Side-chain variation in an antibody Fv modelled against bacterial mannose-6-phosphate isomerase

The starting design is an antibody Fv whose hypervariable loops lie across a patch of strands and loops on a bacterial mannose-6-phosphate isomerase. All structures and binding outcomes here are computational predictions, and none has been measured experimentally.

Target sequence: MVKVNESEREYRFGDSGPKYLRRGPHLSSGVVVFKPGQDFQGHHHKIMEESFLIIEGELDFYIDDVLVKCVQGDLITAEPGETHYIINNSTSNAKAVFMLAPFQDQDKYVQE

Starting design: VH: QITLKESGPTLVKPTQTLTLTCTVSGFSLTNFGVHWIRQPPGKALEWLGVIFPSDLKRYNAAFMSRLTITKDNSKNQVVLTMNNMDPVDTATYYCARNEPGQYALAYWGQGTLVTVSS VL: DIQMTQSPSSLSASVGDRVTITCKASQDVNKSLAWYQQKPGKAPKLLIYDASNRATGVPDRFSGSGYGTDFTFTISSLQPEDIATYFCQQEYNMRGTFGQGTKLEIK

Modelled complex:
Amino acid sequence: MVKVNESEREYRFGDSGPKYLRRGPHLSSGVVVFKPGQDFQGHHHKIMEESFLIIEGELDFYIDDVLVKCVQGDLITAEPGETHYIINNSTSNAKAVFMLAPFQDQDKYVQE
Amino acid sequence: QITLKESGPTLVKPTQTLTLTCTVSGFSLTNFGVHWIRQPPGKALEWLGVIFPSDLKRYNAAFMSRLTITKDNSKNQVVLTMNNMDPVDTATYYCARNEPGQYALAYWGQGTLVTVSS
Amino acid sequence: DIQMTQSPSSLSASVGDRVTITCKASQDVNKSLAWYQQKPGKAPKLLIYDASNRATGVPDRFSGSGYGTDFTFTISSLQPEDIATYFCQQEYNMRGTFGQGTKLEIK
């Protein structure tokens, strides 16, 4: 059994960005915060699927450049090979749980 | 107050490179993407491309071989570079930005006319 | 690439008339469709976003509807100041494709 509280971990950018809570051996998971207007560089995975559950606010996902607007309670999954780019085009913070499976140590491919 | 203003040369010779600057005020380029649109005289609006806060770029496929969009967040400037200009590229060039919560272009610069001729 | 086709390309109407302009997308754009008004010598002005929402300060006589591929823009009672060219634009796929425009004139 493994337990961690998210307050024991730090966001990549202090108060925004990803925060990993579990990394393997079978899956990775954490939380991510986007401030208003914040985006991250698009990417895809070759083996892993990546799911996002929106738990606060709204996030806009572009899956292979096609817009999917997500609100609290929505779950969206990028399948292996699908590029996803995420932006908070709202006026409030957004937060999501992210999940990657099956766990791969290096499987992130950034889009230009 | 949110403003965008296009600046650069108004006359360019065929084959030369056009460089236009969009200077923005009242918002940060780390929070909003900026689009470039052009309009040949008496013709339709043509979307050229966009640069997002993280430097992600997307271009109209018809122009991507000769079009580059860059920015300098600290100078509040977005730069359009278009190589190998031709008389058919004569147009008014606009930069524009969306409102939060929507992607429609709510804020436009006044535009700058660029004439391409010998 | 998503293509946007407007109809008609030009239109003459009298003050007080109901004016309808249509926009057809070559593929499904859900509700990601905007309408712009452009007066001669001016930058475009946003009127309608997300197919049916008026932008701030836009009079009630302007409205939009549609979903998927077929969209309609309506001026319920044409006013003299509505002389302009009207454009639709899709924003579904990060690429803001515009329709060819509809020039509106007063008889």
């Amino acid at each position: 059994m493994v337990k961690v509280n998210e307050s024991e971990r730090e966001y990549r950018f202090g108060d925004s960005g990803p925060k990993y809570l579990r990394r393997g051996p079978h899956l990775s998971s954490g939380v991510v915060v986007f401030k208003p207007g914040q985006d991250f560089q698009g990417h895809h995975h070759k083996i892993m699927e990546e799911s996002f559950l929106i738990i606060e606010g709204e996030l806009d996902f572009y899956i292979d450049d096609v817009l999917v607007k997500c609100v609290q309670g929505d779950l969206i999954t990028a399948e292996p090979g699908e590029t996803h780019y995420i932006i908070n085009n709202s006026t409030s913070n957004a937060k999501a749980v992210f999940m990657l499976a099956p766990f791969q140590d290096q499987d992130k491919y950034v889009q230009e | 107050q949110i403003t965008l203003k296009e600046s650069g040369p108004t006359l360019v010779k065929p084959t030369q490179t056009l460089t236009l600057t969009c200077t923005v005020s009242g918002f940060s380029l780390t929070n909003f993407g900026v689009h470039w649109i052009r309009q040949p005289p008496g013709k339709a609006l043509e979307w050229l491309g966009v640069i997002f806060p993280s430097d992600l770029k997307r271009y109209n496929a018809a122009f991507m071989s000769r079009l580059t969009i860059t920015k300098d967040n600290s100078k509040n400037q977005v730069v359009l570079t278009m190589n190998n200009m031709d008389p058919v590229d004569t147009a008014t060039y606009y930069c524009a930005r969306n409102e939060p919560g929507q992607y429609a272009l709510a804020y436009w610069g006044q535009g700058t006319l660029v004439t391409v001729s010998s | 690439d998503i293509q946007m086709t407007q109809s008609p390309s030009s239109l003459s109407a009298s003050v007080g008339d109901r004016v309808t302009i249509t926009c057809k997308a070559s593929q499904d754009v859900n509700k990601s469709l905007a309408w712009y008004q452009q007066k001669p010598g001016k930058a475009p002005k946003l009127l309608i976003y997300d197919a049916s929402n008026r932008a701030t300060g836009v009079p009630d006589r302007f409205s939009g509807s549609g979903y998927g591929t077929d969209f309609t823009f309506t001026i319920s009672s044409l006013q003299p100041e509505d002389i302009a060219t009207y454009f639709c634009q899709q924003e579904y796929n990060m690429r803001g494709t515009f329709g060819q425009g509809t020039k509106l004139e007063i008889k």

Binder residues carry the prefix H: or L: for the heavy or light chain, and target residues have no prefix. Numbering is sequential along each chain and follows no antibody scheme.

In CDR-H2, H:F52 and H:L56 rest against Y85, H:P53 lies on D39 and I87, and H:S54 hydrogen-bonds to D39. H:R58 and L:R95 both form salt bridges with D65. CDR-H3 hydrogen-bonds to N89 and D60, while H:N31 of CDR-H1 reaches the backbone of P36. In CDR-L3, L:Y92 lies against V66 and pairs with the backbone of L67, and L:M94 meets Y62, D65 and Y85. Each step is compared with the baseline, the best design up to that point.

(1) H:P53G is strongly disfavored by the calculation. The proline ring lies against D39 and I87, whereas the glycine variant cannot be placed reliably on the target. Glycine removes nonpolar surface and frees a backbone that proline restrains, and either effect could contribute. The starting design remains the baseline.

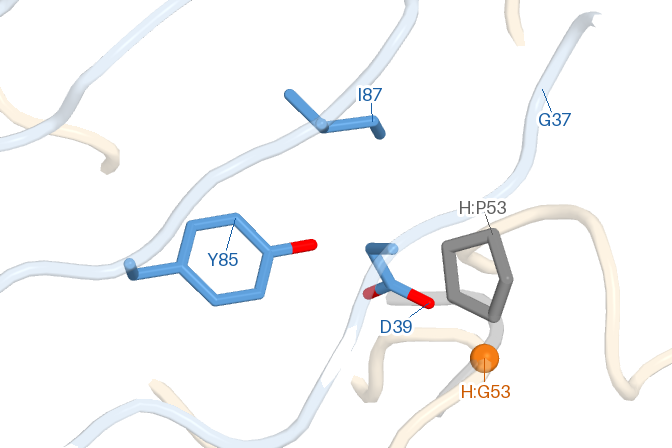
H:P53G is shown near G37, D39, Y85 and I87, with the old side chain in gray, the new one in orange and target residues in blue. These views use one predicted model apiece and draw its polar contacts as dashes; some don't hold up in repeat predictions, and the text doesn't count them.

(2) With H:S54K, predicted binding is greatly reduced. Serine hydrogen-bonds to D39 through both its hydroxyl and its backbone, and the lysine variant has no dependable binding mode. A positive charge might seem suited to aspartate, but lysine is probably too long to reproduce this close arrangement. Serine stays.

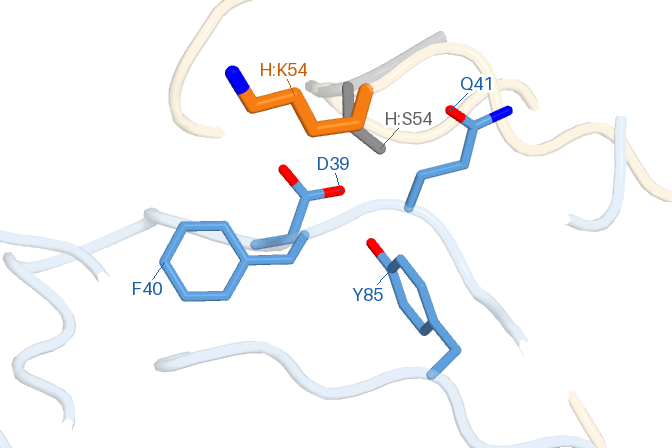
H:S54K is shown beside target residues D39, F40, Q41 and Y85.

(3) H:S54Q is predicted to be highly deleterious and is dropped. Glutamine can form hydrogen bonds, yet the model settles on no convincing complex. Since charged and neutral replacements both fare badly, the short reach of serine is likely what suits D39.

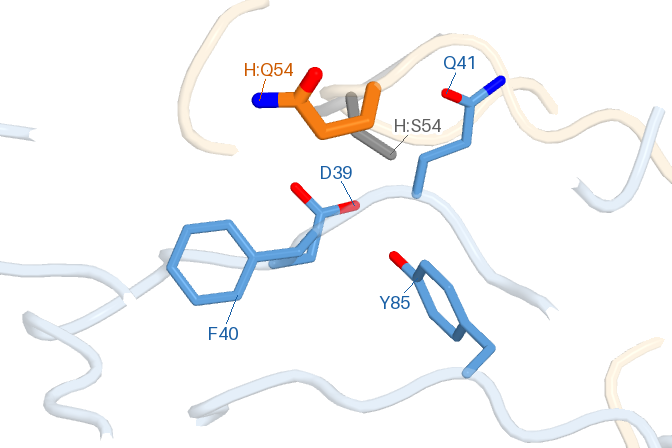
Target residues D39, F40, Q41 and Y85 are drawn around H:S54Q.

(4) H:R58W sharply reduces predicted binding. Arginine lies against D65 and forms a salt bridge with it, which the bulky, uncharged indole cannot do. Loss of that pairing is a plausible cause, although the variant's placement is too uncertain to assign new contacts. Arginine is retained.

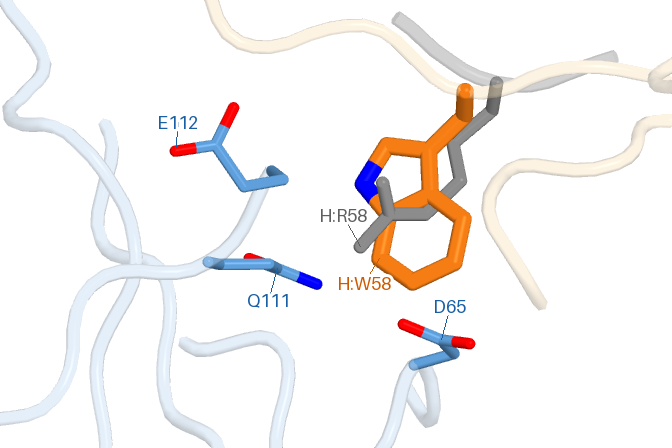
H:R58W appears with target residues D65, Q111 and E112.

(5) H:P53K is strongly disfavored by the calculation, leaving the baseline as it is. A long, charged side chain replaces the compact ring on D39 and I87, and no trustworthy pose results. Any attraction to D39 apparently fails to compensate for the shape or rigidity of proline.

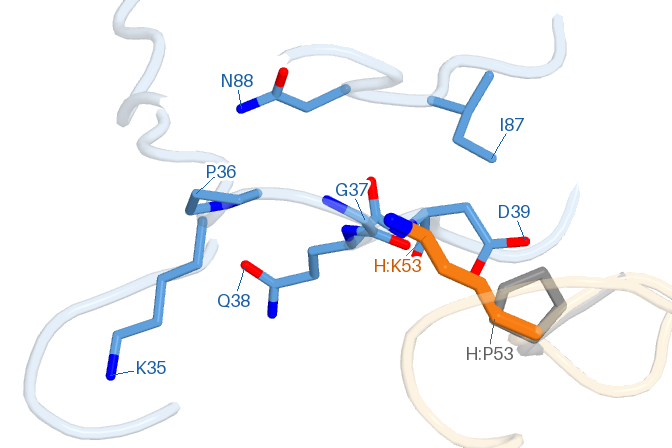
H:P53K is laid onto the earlier design's pose, with target residues K35, P36, G37, Q38, D39, I87 and N88.

(6) For L:M94I, predicted binding is much reduced, and the mutation is set aside. Methionine fits against Y62, D65 and Y85, while the isoleucine variant has no well-defined position on the target. Both residues are hydrophobic, so the shorter, branched shape may be what costs it in this particular background.

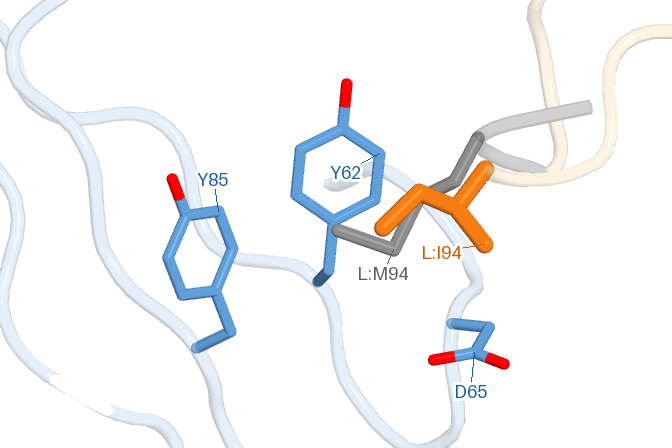
L:M94I is drawn with target residues Y62, D65 and Y85.

(7) H:P53S is predicted to be strongly deleterious. The proline's contacts with D39 and I87 again give way to an unresolved complex. Glycine, lysine and serine differ widely but all lack the ring, which suggests that its packing or its backbone restraint is needed. Proline is kept.

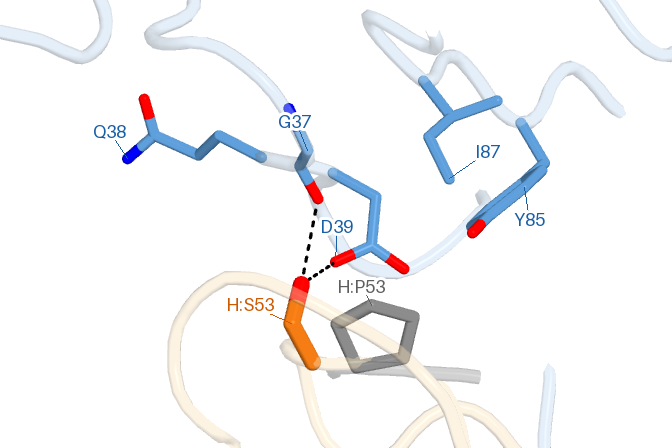
H:P53S is shown among target residues G37, Q38, D39, Y85 and I87.

(8) With L:S32Y, predicted binding is greatly improved. This CDR-L1 serine only grazes target residue L67, whereas tyrosine packs against it. L:Y92 also gains packing on L67, while H:Y103 loses its packing on N89. Fuller burial of the hydrophobic leucine probably accounts for the gain, and the variant becomes the baseline.

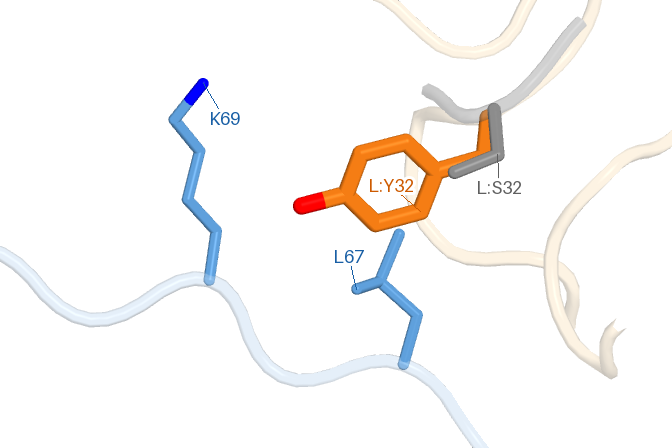
L:S32Y is shown next to target residues L67 and K69.

(9) H:P100I is favored by the calculation and is carried forward. In CDR-H3, proline touches T91, and isoleucine extends that contact to S90. The neighboring H:G101 gains a further backbone hydrogen bond to N89. The larger side chain and less constrained backbone may let the two loops fit together more closely.

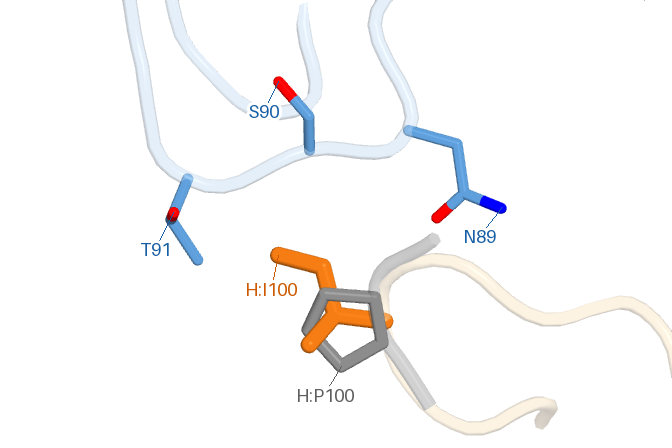
H:P100I appears alongside target residues N89, S90 and T91.

(10) L:M94S is predicted to be severely deleterious, so methionine remains. Its packing on Y62, D65 and Y85 has no reliable counterpart, because the variant's pose is uncertain. A small, polar serine presumably offers the tyrosine rings too little nonpolar surface.

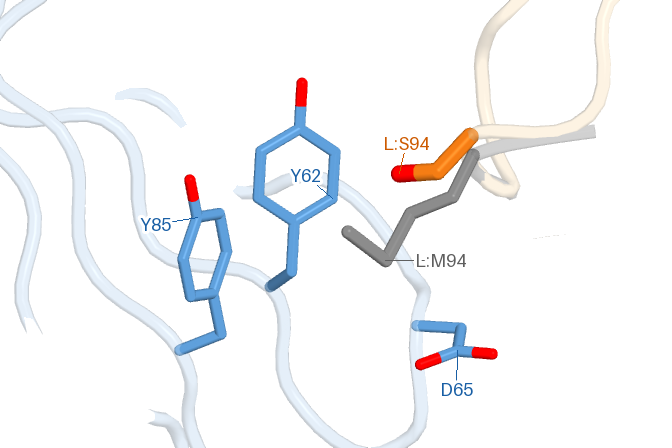
L:M94S is superposed on the earlier design's pose, with target residues Y62, D65 and Y85.

(11) H:Y103E leaves predicted binding essentially unchanged. In the baseline, this CDR-H3 tyrosine hydrogen-bonds to D60 and K69 and lies against D60 and L67. Glutamate keeps the L67 contact and forms a salt bridge with K69, but brings its negative charge close to D60. Nearby, L:Y32 gains contact with K69 and L:Y92 loses its packing on L67. These gains and losses appear to cancel, and the baseline keeps tyrosine.

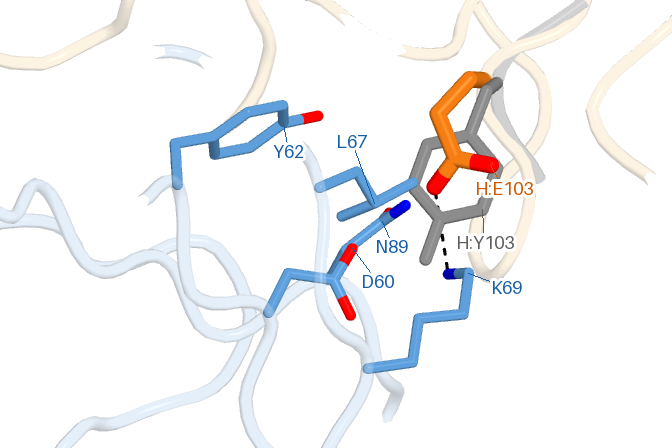
Target residues D60, Y62, L67, K69 and N89 are drawn around H:Y103E.

(12) The pair L:N93D/L:M94H is strongly disfavored and is not adopted. Beforehand, L:N93 makes only marginal contact with D65, and L:M94 sits against Y62, D65 and Y85. Afterwards, the complex cannot be modelled with confidence. Aspartate may repel D65, and histidine may suit the aromatic patch poorly, but their effects cannot be separated.

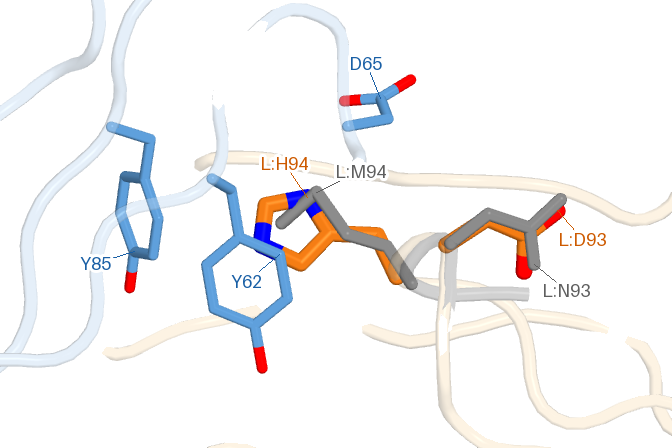
L:N93D/L:M94H is shown with target residues Y62, D65 and Y85.

(13) H:R58K/L:Y32I greatly reduces predicted binding, and the baseline stands. Lysine preserves the salt bridge with D65 but loses arginine's packing there. Isoleucine still touches L67, and H:L56 gains contact with Q111. Such modest contact changes do not readily explain so large a loss, and neither mutation can be blamed individually.

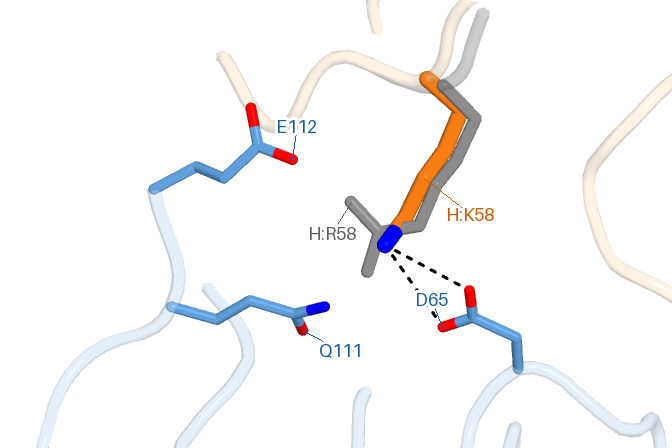
H:R58K is shown near target residues D65, Q111 and E112.

(14) Together, H:L56Y/L:M94I are predicted to be beneficial, and both enter the baseline. H:Y56 keeps leucine's contact with Y85 and spreads onto Q41, G42 and Q111. L:I94 gives up Y85 but stays against Y62 and D65, adding a backbone-to-backbone hydrogen bond with D65. H:S54 gains packing on D39 and a backbone hydrogen bond to Q41, and L:N93 settles against D65 as H:R58 loses its packing there. Because L:M94I is disfavored in step 6, the broad tyrosine ring may be compensating for it. However, the baseline has changed since then and H:L56Y is not tested alone, so the gain belongs to the pair.

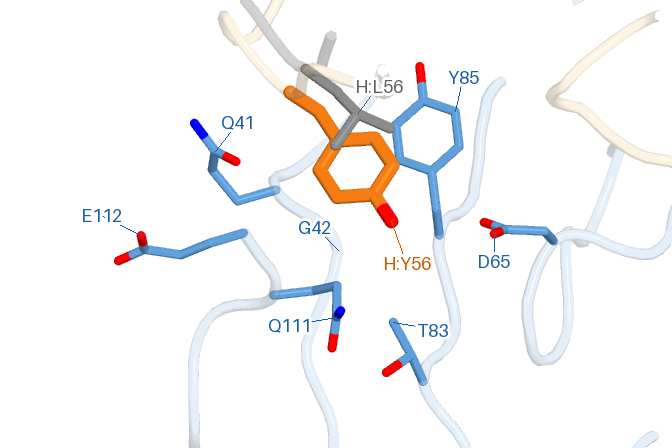
H:L56Y is drawn with target residues Q41, G42, D65, T83, Y85, Q111 and E112.

(15) L:I94Y is heavily disfavored by the calculation, and isoleucine stays. Tyrosine still contacts Y62 and D65, but the backbone hydrogen bond with D65 disappears. Methionine also lacks that bond, so its loss may be only part of the cause; the bulky ring may also fit the site less well.

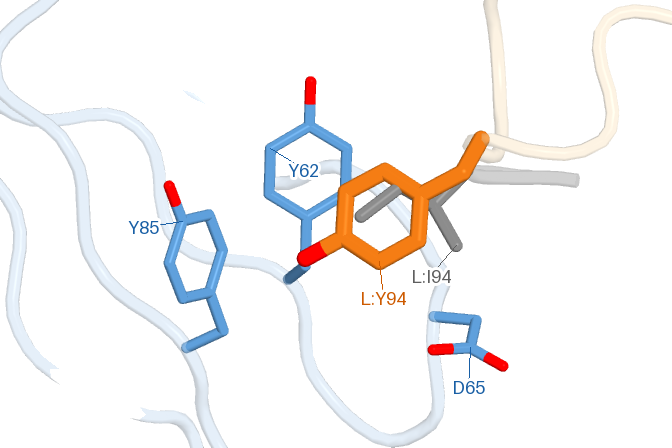
L:I94Y appears beside target residues Y62, D65 and Y85.

The best design overall is that of step 14, which carries H:L56Y/H:P100I/L:S32Y/L:M94I. Its predicted binding is greatly improved over the start, and its interface is modelled with confidence.

Final design: VH: QITLKESGPTLVKPTQTLTLTCTVSGFSLTNFGVHWIRQPPGKALEWLGVIFPSDYKRYNAAFMSRLTITKDNSKNQVVLTMNNMDPVDTATYYCARNEIGQYALAYWGQGTLVTVSS VL: DIQMTQSPSSLSASVGDRVTITCKASQDVNKYLAWYQQKPGKAPKLLIYDASNRATGVPDRFSGSGYGTDFTFTISSLQPEDIATYFCQQEYNIRGTFGQGTKLEIK

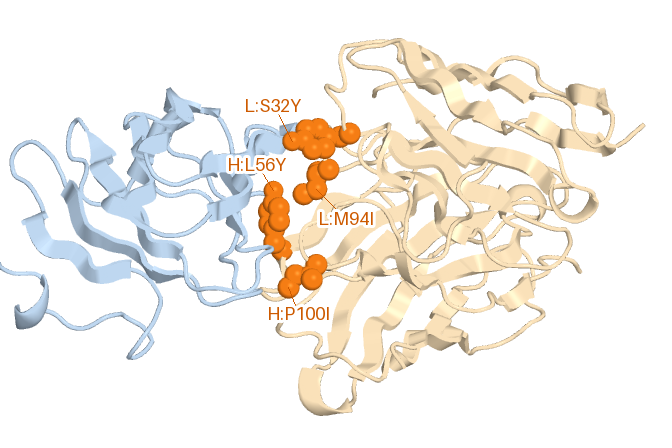
The whole final complex is shown with the target in pale blue, the binder in pale orange and the side chains that differ from the start as orange spheres.

The predictions favor a binder that keeps its close polar contacts while covering more of the surrounding surface. Around D39 and I87, they favor the rigid ring of H:P53 and the short hydroxyl side chain of H:S54. At D65, the preferred design supplies positive charge through H:R58 and L:R95. Backbone hydrogen bonds from CDR-H3 to N89 and from CDR-L3 to D65 and L67 also support the modelled interface.

For packing, the predictions favor an aromatic ring at L:32 against L67, a branched hydrophobic side chain at H:100 against S90 and T91, and tyrosine at H:56 together with isoleucine at L:94. Position L:94 appears to need a medium-sized nonpolar side chain, with isoleucine dependent on context, whereas H:103 accepts either tyrosine or glutamate. The calculations argue against glycine, serine or lysine at H:53, long side chains at H:54, tryptophan at H:58, and serine or tyrosine at L:94, as well as the combinations L:N93D/L:M94H and H:R58K/L:Y32I.